Designing a minibinder against the glycerol-3-phosphate regulon repressor

The surface to be covered on this gammaproteobacterial repressor is a largely hydrophobic patch of helix and strand, bordered by loops rich in aspartate. A two-helix minibinder lies across it. All structures and binding outcomes here are computed, and none is measured in the lab.

Target sequence: MAKPVDGERRDKIVQYVIRHGKARVGELAEMFQVSGETIRKDLNELHSRNILHKGHGIVLPASAYLENVYARKAERHQEAKHRIAAFAVSLIPSEAVVYLDASSTIACLAGLLAGQRNLTVITNSMSSAQALAGSDNQVMVTGGELRHKSYGYIGQWAERAVRQVRFDIAFFGCDGFHTQGPAIRAYSELAVKECALAQADKRILLADSSKFGAEGLYCFATFRDIDLLISERLPDAAEQSRFPPGFTILTPPDA

Starting binder: MDAKEEHRELVEELAELFREYFRFRRSGGSSREESSEKWDQILEFARELQEVQRELLAEEEEE

Predicted structure:
């Protein structure tokens, strides 16, 4: 049989994996009548281009792999997020005006605040707004363009709404840290986070320890803009270099 | 008092210091210098709390 053009075979591999969600290397080798070595070469190329992910004989679309990694991380760190959120509740004074950012750790805080009363809560998070629905608190939701991956509101409507209110205390999540400060992966969320920072008296960062080794892409603040970080554990020696001297990191006490 | 109980008590005290700070802010004791000094004192307390947390981490790693 004439040797197919590598690009043509690779395109068919991609189409098959996308259509079926996954494939095994041996399955592909049989399907295309080539050796396992040939398939592995194709998959290495596709992996290097971030089109597919291969691991231990299984091939997935790269986007599906990344989504599965995030989902598993969220499940493993849910207890940590709850402990972090419980600590954060203890720092919120009675009748406070509170801003809640759009992140999963902050959504956990929103769930706990639903049991509080007489707060004024402002949020750009659909998830936090839903968690607070029916609570004995005043809840103000920015609205704006809904970002489907995070259920956060963004854009000029959200920014204008945020600028109408001064916050006693604002809570932010992040995706990681650069040398300058906390960072996120979604550029489109940058402006609303910056607006919220500008309106807050005190600015508290909530992040589980999985963020210590992650960088994100876009800094939304410097460490000097953040009053303290709450995480379920302190950074270890290697991780500590990410944080400037004097930056305060606190951990929740054991139950 | 062991370090875990001290950690919990210091967190409760920190929470009271936060409440006192915001009460001070609302009562018209609002010169920027006075508010900044009060917050700096709270941050110094938070650094002491962080040292207790480091002691707990070191104890857990020795086990």
């Amino acid at each position: 049989m004439a040797k197919p053009v590598d690009g043509e075979r690779r395109d068919k591999i991609v189409q098959y994996v996308i259509r079926h969600g996954k494939a095994r290397v041996g399955e592909l080798a049989e399907m295309f009548q080539v050796s396992g070595e040939t398939i592995r070469k194709d998959l290495n190329e596709l992996h290097s281009r971030n089109i597919l992910h291969k691991g231990h004989g299984i091939v997935l679309p790269a986007s599906a792999y990344l989504e599965n990694v995030y989902a598993r991380k969220a499940e493993r760190h849910q207890e940590a997020k709850h402990r972090i959120a419980a600590f954060a509740v203890s720092l919120i004074p009675s009748e406070a005006v509170v801003y809640l950012d759009a992140s999963s750790t902050i959504a956990c805080l929103a769930g706990l605040l639903a049991g509080q009363r007489n707060l004024t809560v402002i949020t750009n998070s659909m998830s936090s707004a839903q968690a607070l629905a029916g609570s004995d608190n005043q809840v103000m939701v920015t609205g704006g363009e809904l970002r489907h991956k995070s259920y956060g509101y963004i854009g000029q409507w959200a920014e204008r709404a945020v600028r109408q209110v001064r916050f006693d205390i604002a809570f932010f999540g992040c995706d990681g840290f650069h040398t300058q400060g906390p960072a996120i992966r979604a550029y489109s969320e940058l402006a609303v986070k910056e607006c919220a920072l500008a309106q807050a008296d005190k600015r508290i960062l909530l992040a589980d320890s999985s963020k210590f080794g992650a960088e994100g892409l876009y800094c939304f603040a410097t460490f000097r803009d953040i009053d303290l970080l709450i995480s379920e554990r302190l950074p270890d020696a290697a991780e500590q270099s990410r944080f400037p001297p004097g930056f305060t990191i606190l951990t929740p006490p054991d139950a | 008092m062991d370090a875990k109980e001290e950690h919990r008590e210091l967190v409760e005290e920190l929470a009271e210091l936060f409440r006192e700070y915001f009460r001070f802010r609302r009562s018209g004791g609002s010169s920027r210098e006075e508010s900044s000094e009060k917050w700096d004192q709270i941050l110094e307390f938070a650094r002491e709390l962080q040292e207790v947390q480091r002691e707990l981490l070191a104890e857990e790693e020795e086990e």

The binder has 63 residues, so any higher number belongs to the target. Helix 1 runs from the target's tail (T251 to D254) over F87, L91 and P93 to D168 and D201. Helix 2 follows the target strand from T248 to L250. Each mutant is compared with the parent sequence, the best design so far.

1. Problem: Following F22M/A46I/Q53E/R54D, how does binding compare with the parent sequence? Solution: It is predicted to be far worse. M22 loses the phenylalanine's contact with target K202, I46 shifts from L250 to T248, and D54 only grazes L234. E53 still hydrogen bonds to T251, but no longer to I249. Adding acids near the target's acidic tail may also be costly.

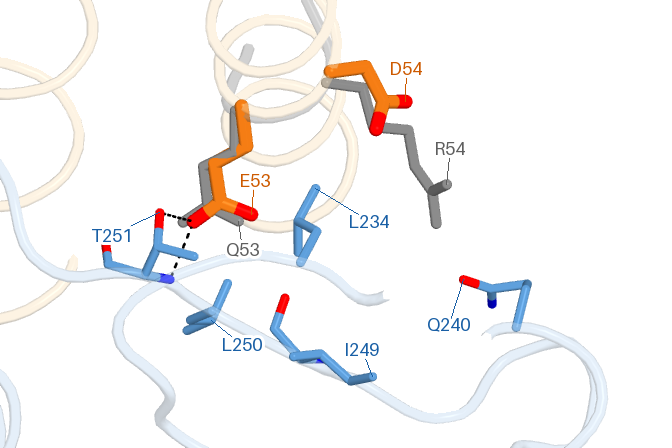
Q53E/R54D beside target L234, I249 and T251, with old side chains gray, new ones orange and target residues blue. The close-ups each come from a single predicted structure, whose polar contacts are dashed; some don't hold up in repeat predictions, and the text doesn't count them.

2. Problem: Does V11E/L14Y/A15I/R26E leave binding unchanged? Solution: No, predicted binding falls sharply. R26 forms a salt bridge with target D168, whereas E26 sets like charges together. E11 places a carboxylate against nonpolar F87 and P253. Either could outweigh the new contacts of Y14 with L250 and I15 with F87.

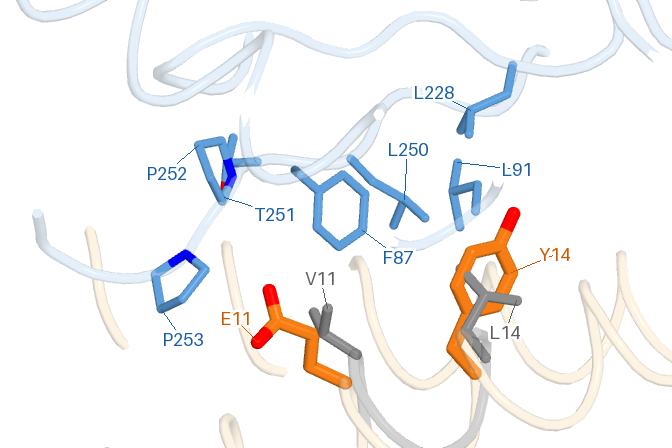
L14Y/V11E near target F87, L91, L250 and P253.

3. Problem: Where does V11L/L14F/L43N/Q53R stand relative to the parent sequence? Solution: Ahead in predicted binding, so it becomes the parent sequence. On helix 1, L11 additionally reaches target P252, and F14 gives up F87 to span L91, L228 and L250. On helix 2, N43 hydrogen bonds to T248, while R53 trades glutamine's hydrogen bonds for a salt bridge with D254. Fuller hydrophobic packing and charge pairing are both plausible causes.

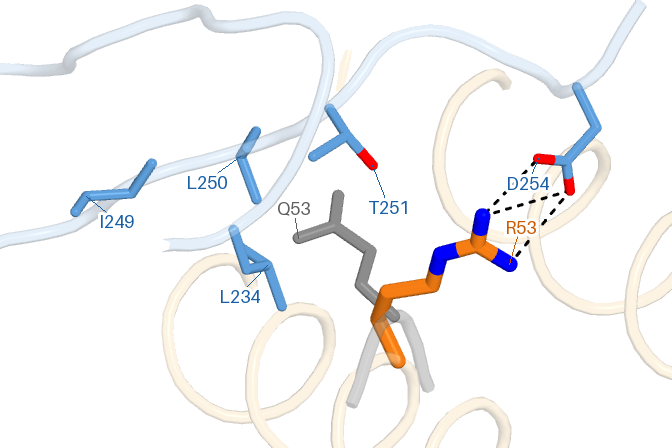
Q53R with target I249, T251 and D254.

4. Problem: R8E/R47N/Q50R/R53E would impair recognition of the target. True? Solution: True, the model predicts weaker binding. E8 and E53 give up the arginines' bonds to target D254, although E53 hydrogen bonds to T251. N47 leaves G246, and R50 bonds to the backbone of F247 instead of I249. The acidic tail seems to prefer positive neighbors.

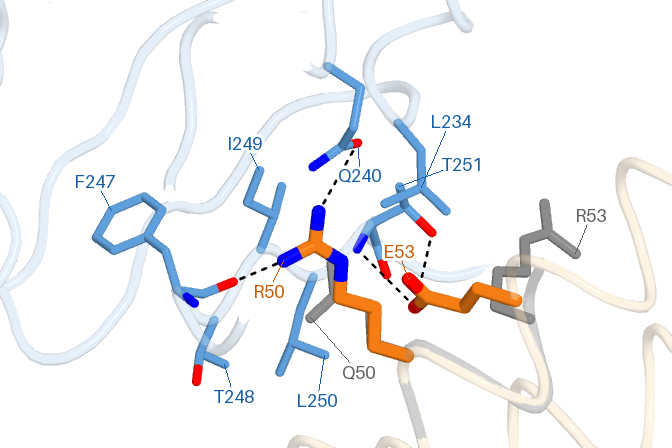
Q50R/R53E along target F247, I249 and T251.

5. Problem: After F14V/F18S/R25K/F45L, how does the mutant compare? Solution: Its predicted binding is worse. V14 scarcely reaches the target leucines that F14 covers, and S18 keeps L91 but loses I169, K202 and I204. K25 preserves the salt bridge to D201, and position 45 makes no lasting contact either way. Removing both rings probably leaves the hydrophobic center underfilled.

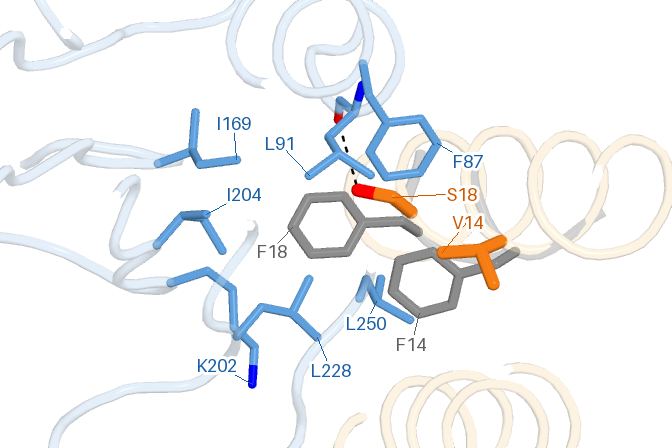
F18S/F14V facing target L91, I169, I204 and L250.

6. Problem: Is binding unaffected by L11K/Y21R/L49F/L57A? Solution: No, it is predicted to drop steeply, and the model cannot place the binder reliably. In the parent sequence, L11 nestles against target F87, P252 and P253, a poor setting for a charge, and Y21 hydrogen bonds to D201. L49 and L57 only brush the target, so the helix 1 edits are likelier causes.

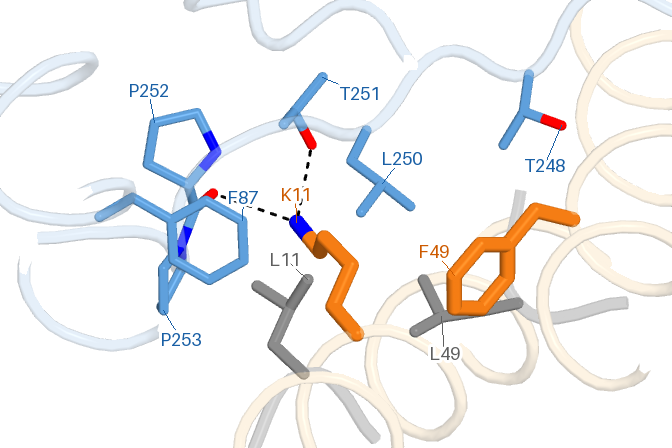
L11K/L49F near target F87, L250 and P253.

7. Problem: Where does L11I/F22R/R26K/R54V rank against the parent sequence? Solution: Far behind in the prediction, with no trustworthy binding arrangement. The mutant removes the F22 ring from target P93, D168, I169 and K202, and valine cannot reproduce the hydrogen bond from R54 to Q240. The edits at 11 and 26 look milder, but their effects cannot be separated.

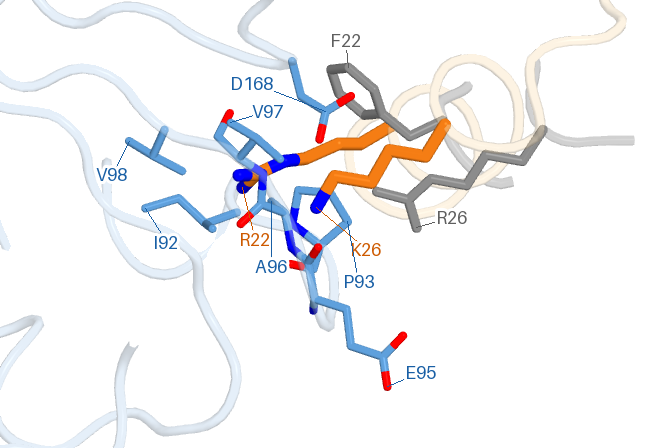
F22R/R26K near target P93, E95 and D168, with the mutant laid onto the parent's pose.

8. Problem: H7F/L11M/W39R/Q50Y would weaken recognition. True or false? Solution: True, and the predicted loss is large. F7 cannot hydrogen bond to target T251, M11 loses P252, and Y50 exchanges a backbone bond to I249 for a bond to Q240. R39 gains salt bridges with D201 and D227 but sits close to positive K202, which may offset them.

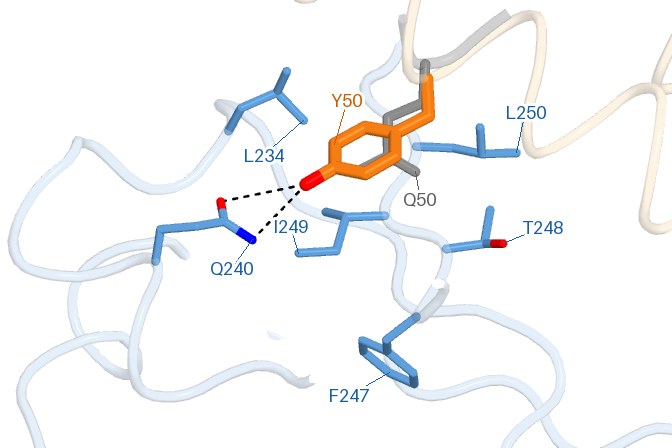
Q50Y among target L234, Q240 and I249.

9. Problem: Following H7M/L11M/F22W/R54F, how does the binder fare? Solution: Far worse in the model, which finds no dependable placement. The side chains that hydrogen bond to target T251 and Q240 become nonpolar, and L11 is replaced. Tryptophan may be too bulky for the space F22 occupies between P93 and K202, though no contacts are available to confirm this.

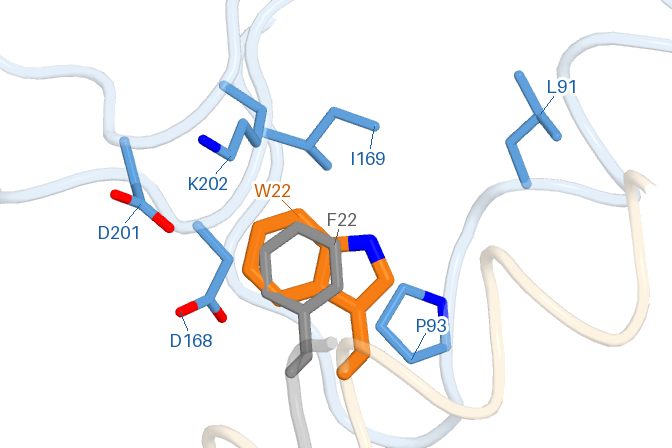
F22W near target P93, D168, I169 and K202.

10. Problem: Does L11G/F14W/A15L/R19K leave binding as it is? Solution: No, computed binding is much weaker. W14 touches the same target leucines as F14, and L15 adds F87. However, G11 loses its hold on the target, and glycine tends to destabilize helices. K19 keeps the bond to the S90 backbone but loses arginine's contact with L91, I92 and P93.

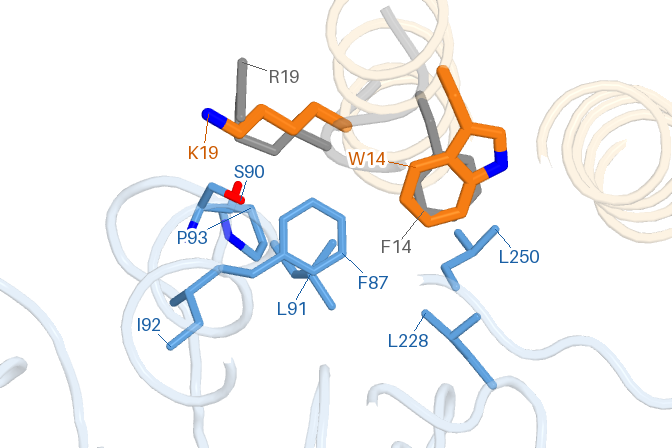
F14W/R19K beside target S90, L91, P93 and L250.

11. Problem: Where does K4Q/R8Y/R19V/F22Q stand? Solution: Far behind the parent sequence in predicted binding, and its position on the target is uncertain. K4 and R8, which meet target D254, both lose their charge. Valine cannot make R19's bond to the S90 backbone, and glutamine lacks F22's broad nonpolar face. Helix 1 plausibly loses support at both ends.

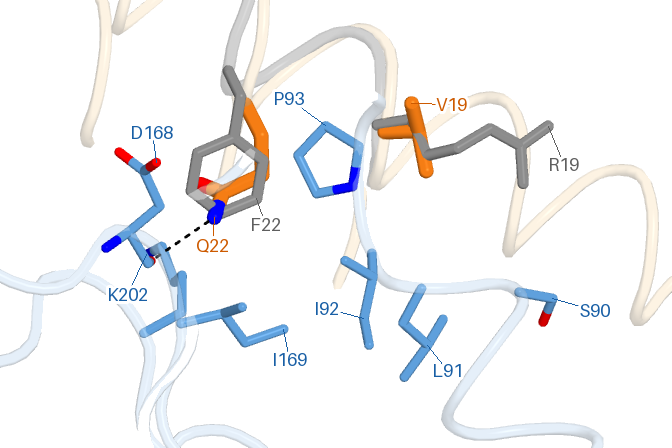
F22Q/R19V near target S90, P93 and I169.

12. Problem: R19D/Y21K/R25N/L49Q would impair recognition. Is that so? Solution: Yes, severely according to the model, which settles on no reliable complex. Y21 and R25 normally hold target D201 through a hydrogen bond and a salt bridge. N25 has no charge to offer, and D19 is probably too short to lie along L91 to P93. L49 has little contact to lose.

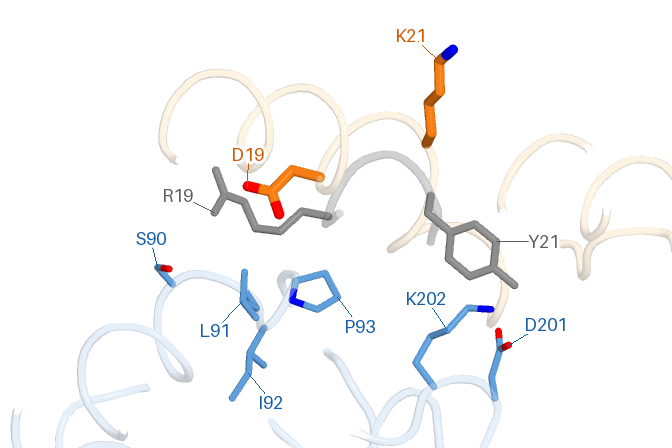
R19D/Y21K near target S90, P93 and D201, overlaid on the parent's pose.

13. Problem: With L11F/R19Y/A46N/L49E, how does binding compare? Solution: It is predicted to be far worse, with no clear docking position. F11 might crowd target F87 and P253, and Y19 replaces the arginine bonded to S90. N46 and E49 put polar groups beside hydrophobic L250. Any of these could contribute.

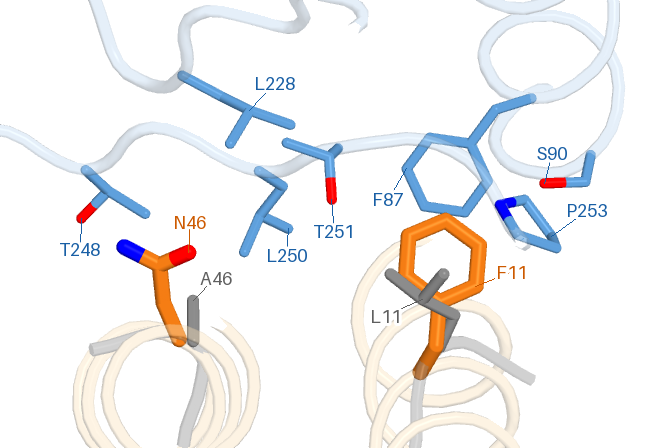
L11F/A46N near target F87, T248 and L250, overlaid on the parent's pose.

14. Problem: Does L17M/F18I/L49I/L56I leave binding unchanged? Solution: Yes, predicted binding is about the same, and the parent sequence stays. Positions 17 and 56 make no lasting target contact. I18 keeps only target L91, while I49 rests more firmly on L250. The ring at 18 therefore seems dispensable in this combination, as does the bond from H7 to T251, which also disappears.

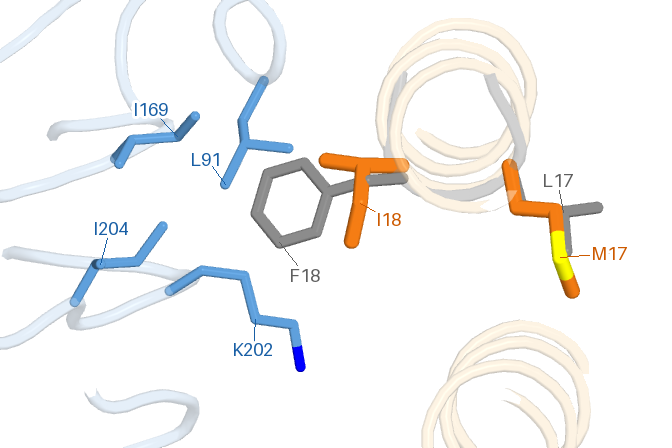
F18I/L17M with target L91, I169 and I204.

15. Problem: Where does H7Y/F18M/F22L/A46N fall relative to the parent sequence? Solution: Far behind, as modelled. Y7 still bonds to target T251, and M18 keeps only L91, much like the tolerated I18. L22 loses D168, and neighboring Y21 lets go of D201. N46 bonds to T248 as N43 ceases to. The changes around position 22 are suspects, but the contacts do not fully explain so large a drop.

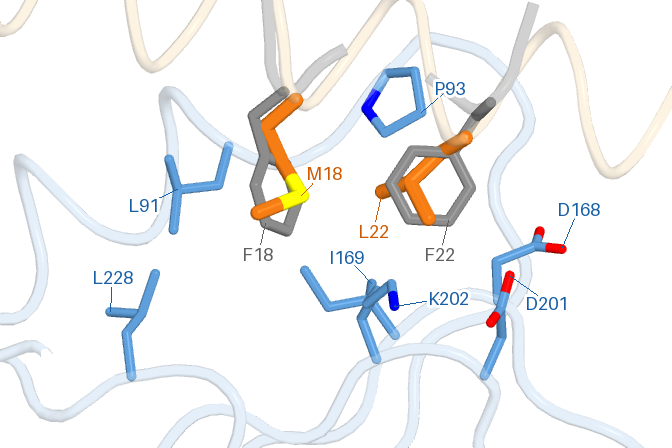
F22L/F18M facing target L91, P93, D168 and K202.

16. Problem: N43M/Q50M/E51A/R54Y would impair recognition. True? Solution: Not true; predicted binding improves, and this mutant becomes the parent sequence. M43 and M50 trade hydrogen bonds for packing against target T248 and, for M50, I249. Y54 stays on L234 and bonds to the P235 backbone instead of Q240, while A51 remains off the interface. Binder R25 also gains a salt bridge with D168. Nonpolar cover may suit this strand, though no edit is tested alone.

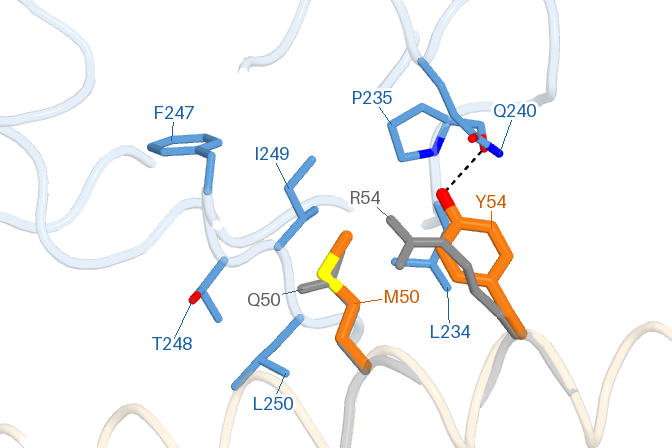
Q50M/R54Y against target L234, P235, T248 and I249.

17. Problem: Following R8H/R25N/M43V/R53V, how does the binder compare? Solution: It is expected to bind worse than the parent sequence. N25 loses the salt bridges to target D168 and D201, while H8 and V53 lose their bonds to D254. V43 hardly reaches T248. Shorter side chains with little or no charge apparently serve the acidic borders poorly.

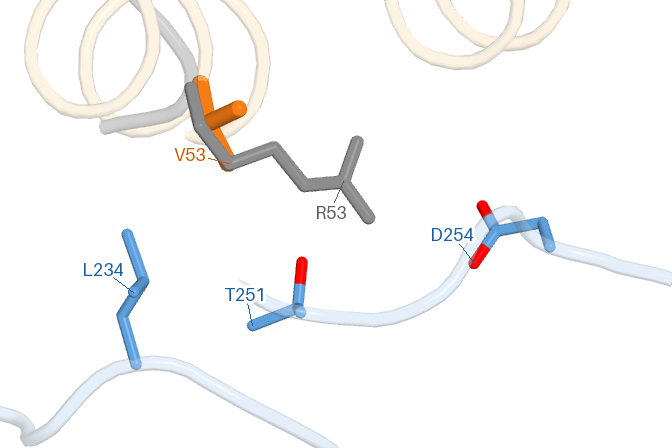
R53V near target L234, T251 and D254.

18. Problem: Does F14Y/F18T/Y21S/F22Y leave binding unchanged? Solution: No, predicted binding falls greatly, and the model has no convincing placement. Y14 and Y22 add hydroxyls to rings that lie against target L91, L228 and L250, and P93 and I169, respectively. T18 is smaller and more polar, and S21 probably cannot reach D201. Greater polarity on this largely hydrophobic face is a likely cause.

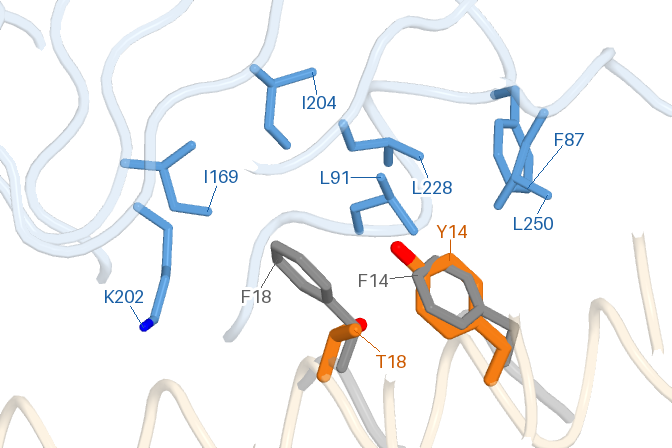
F14Y/F18T near target L91, I204 and L250, overlaid on the parent's pose.

The best design is mutant 16, which carries V11L/L14F/L43M/Q50M/E51A/Q53R/R54Y relative to the start. It is predicted to bind better than the starting binder, with a confidently modelled interface.

Final binder: MDAKEEHRELLEEFAELFREYFRFRRSGGSSREESSEKWDQIMEFARELMAVRYELLAEEEEE

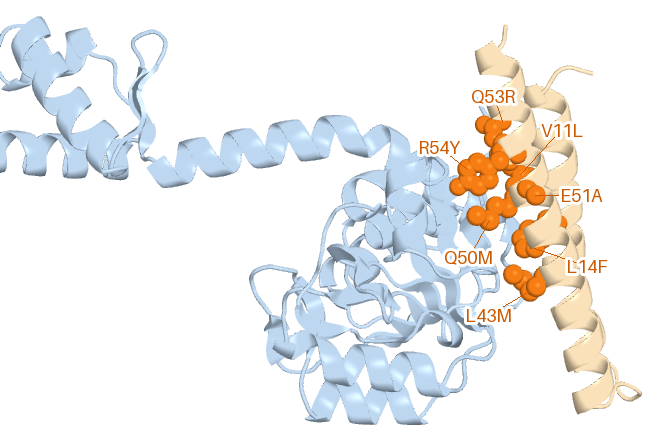
The whole final complex, with the target pale blue, the binder pale orange and side chains that differ from the start as orange spheres.

What does this target want? Since the edits come in groups, each preference is an inference. On helix 1, the predictions favor leucine at 11 against target F87, P252 and P253, phenylalanine at 14 over L91, L228 and L250, and phenylalanine at 22 between P93 and K202. Position 18 appears to accept isoleucine as well as phenylalanine. On helix 2, they favor methionines at 43 and 50 along the target strand and tyrosine at 54 against L234.

Around this center, they favor long, positive side chains: binder R25 and R26 toward target D168, R25 also toward D201, R8 and R53 toward D254, and R19 along S90 to P93. Binder Y21 adds a hydrogen bond to D201. They disfavor acids facing the target's aspartates, small or polar residues in the hydrophobic center, and replacing L11, R19 or F22, since every mutant that does so has far weaker predicted binding.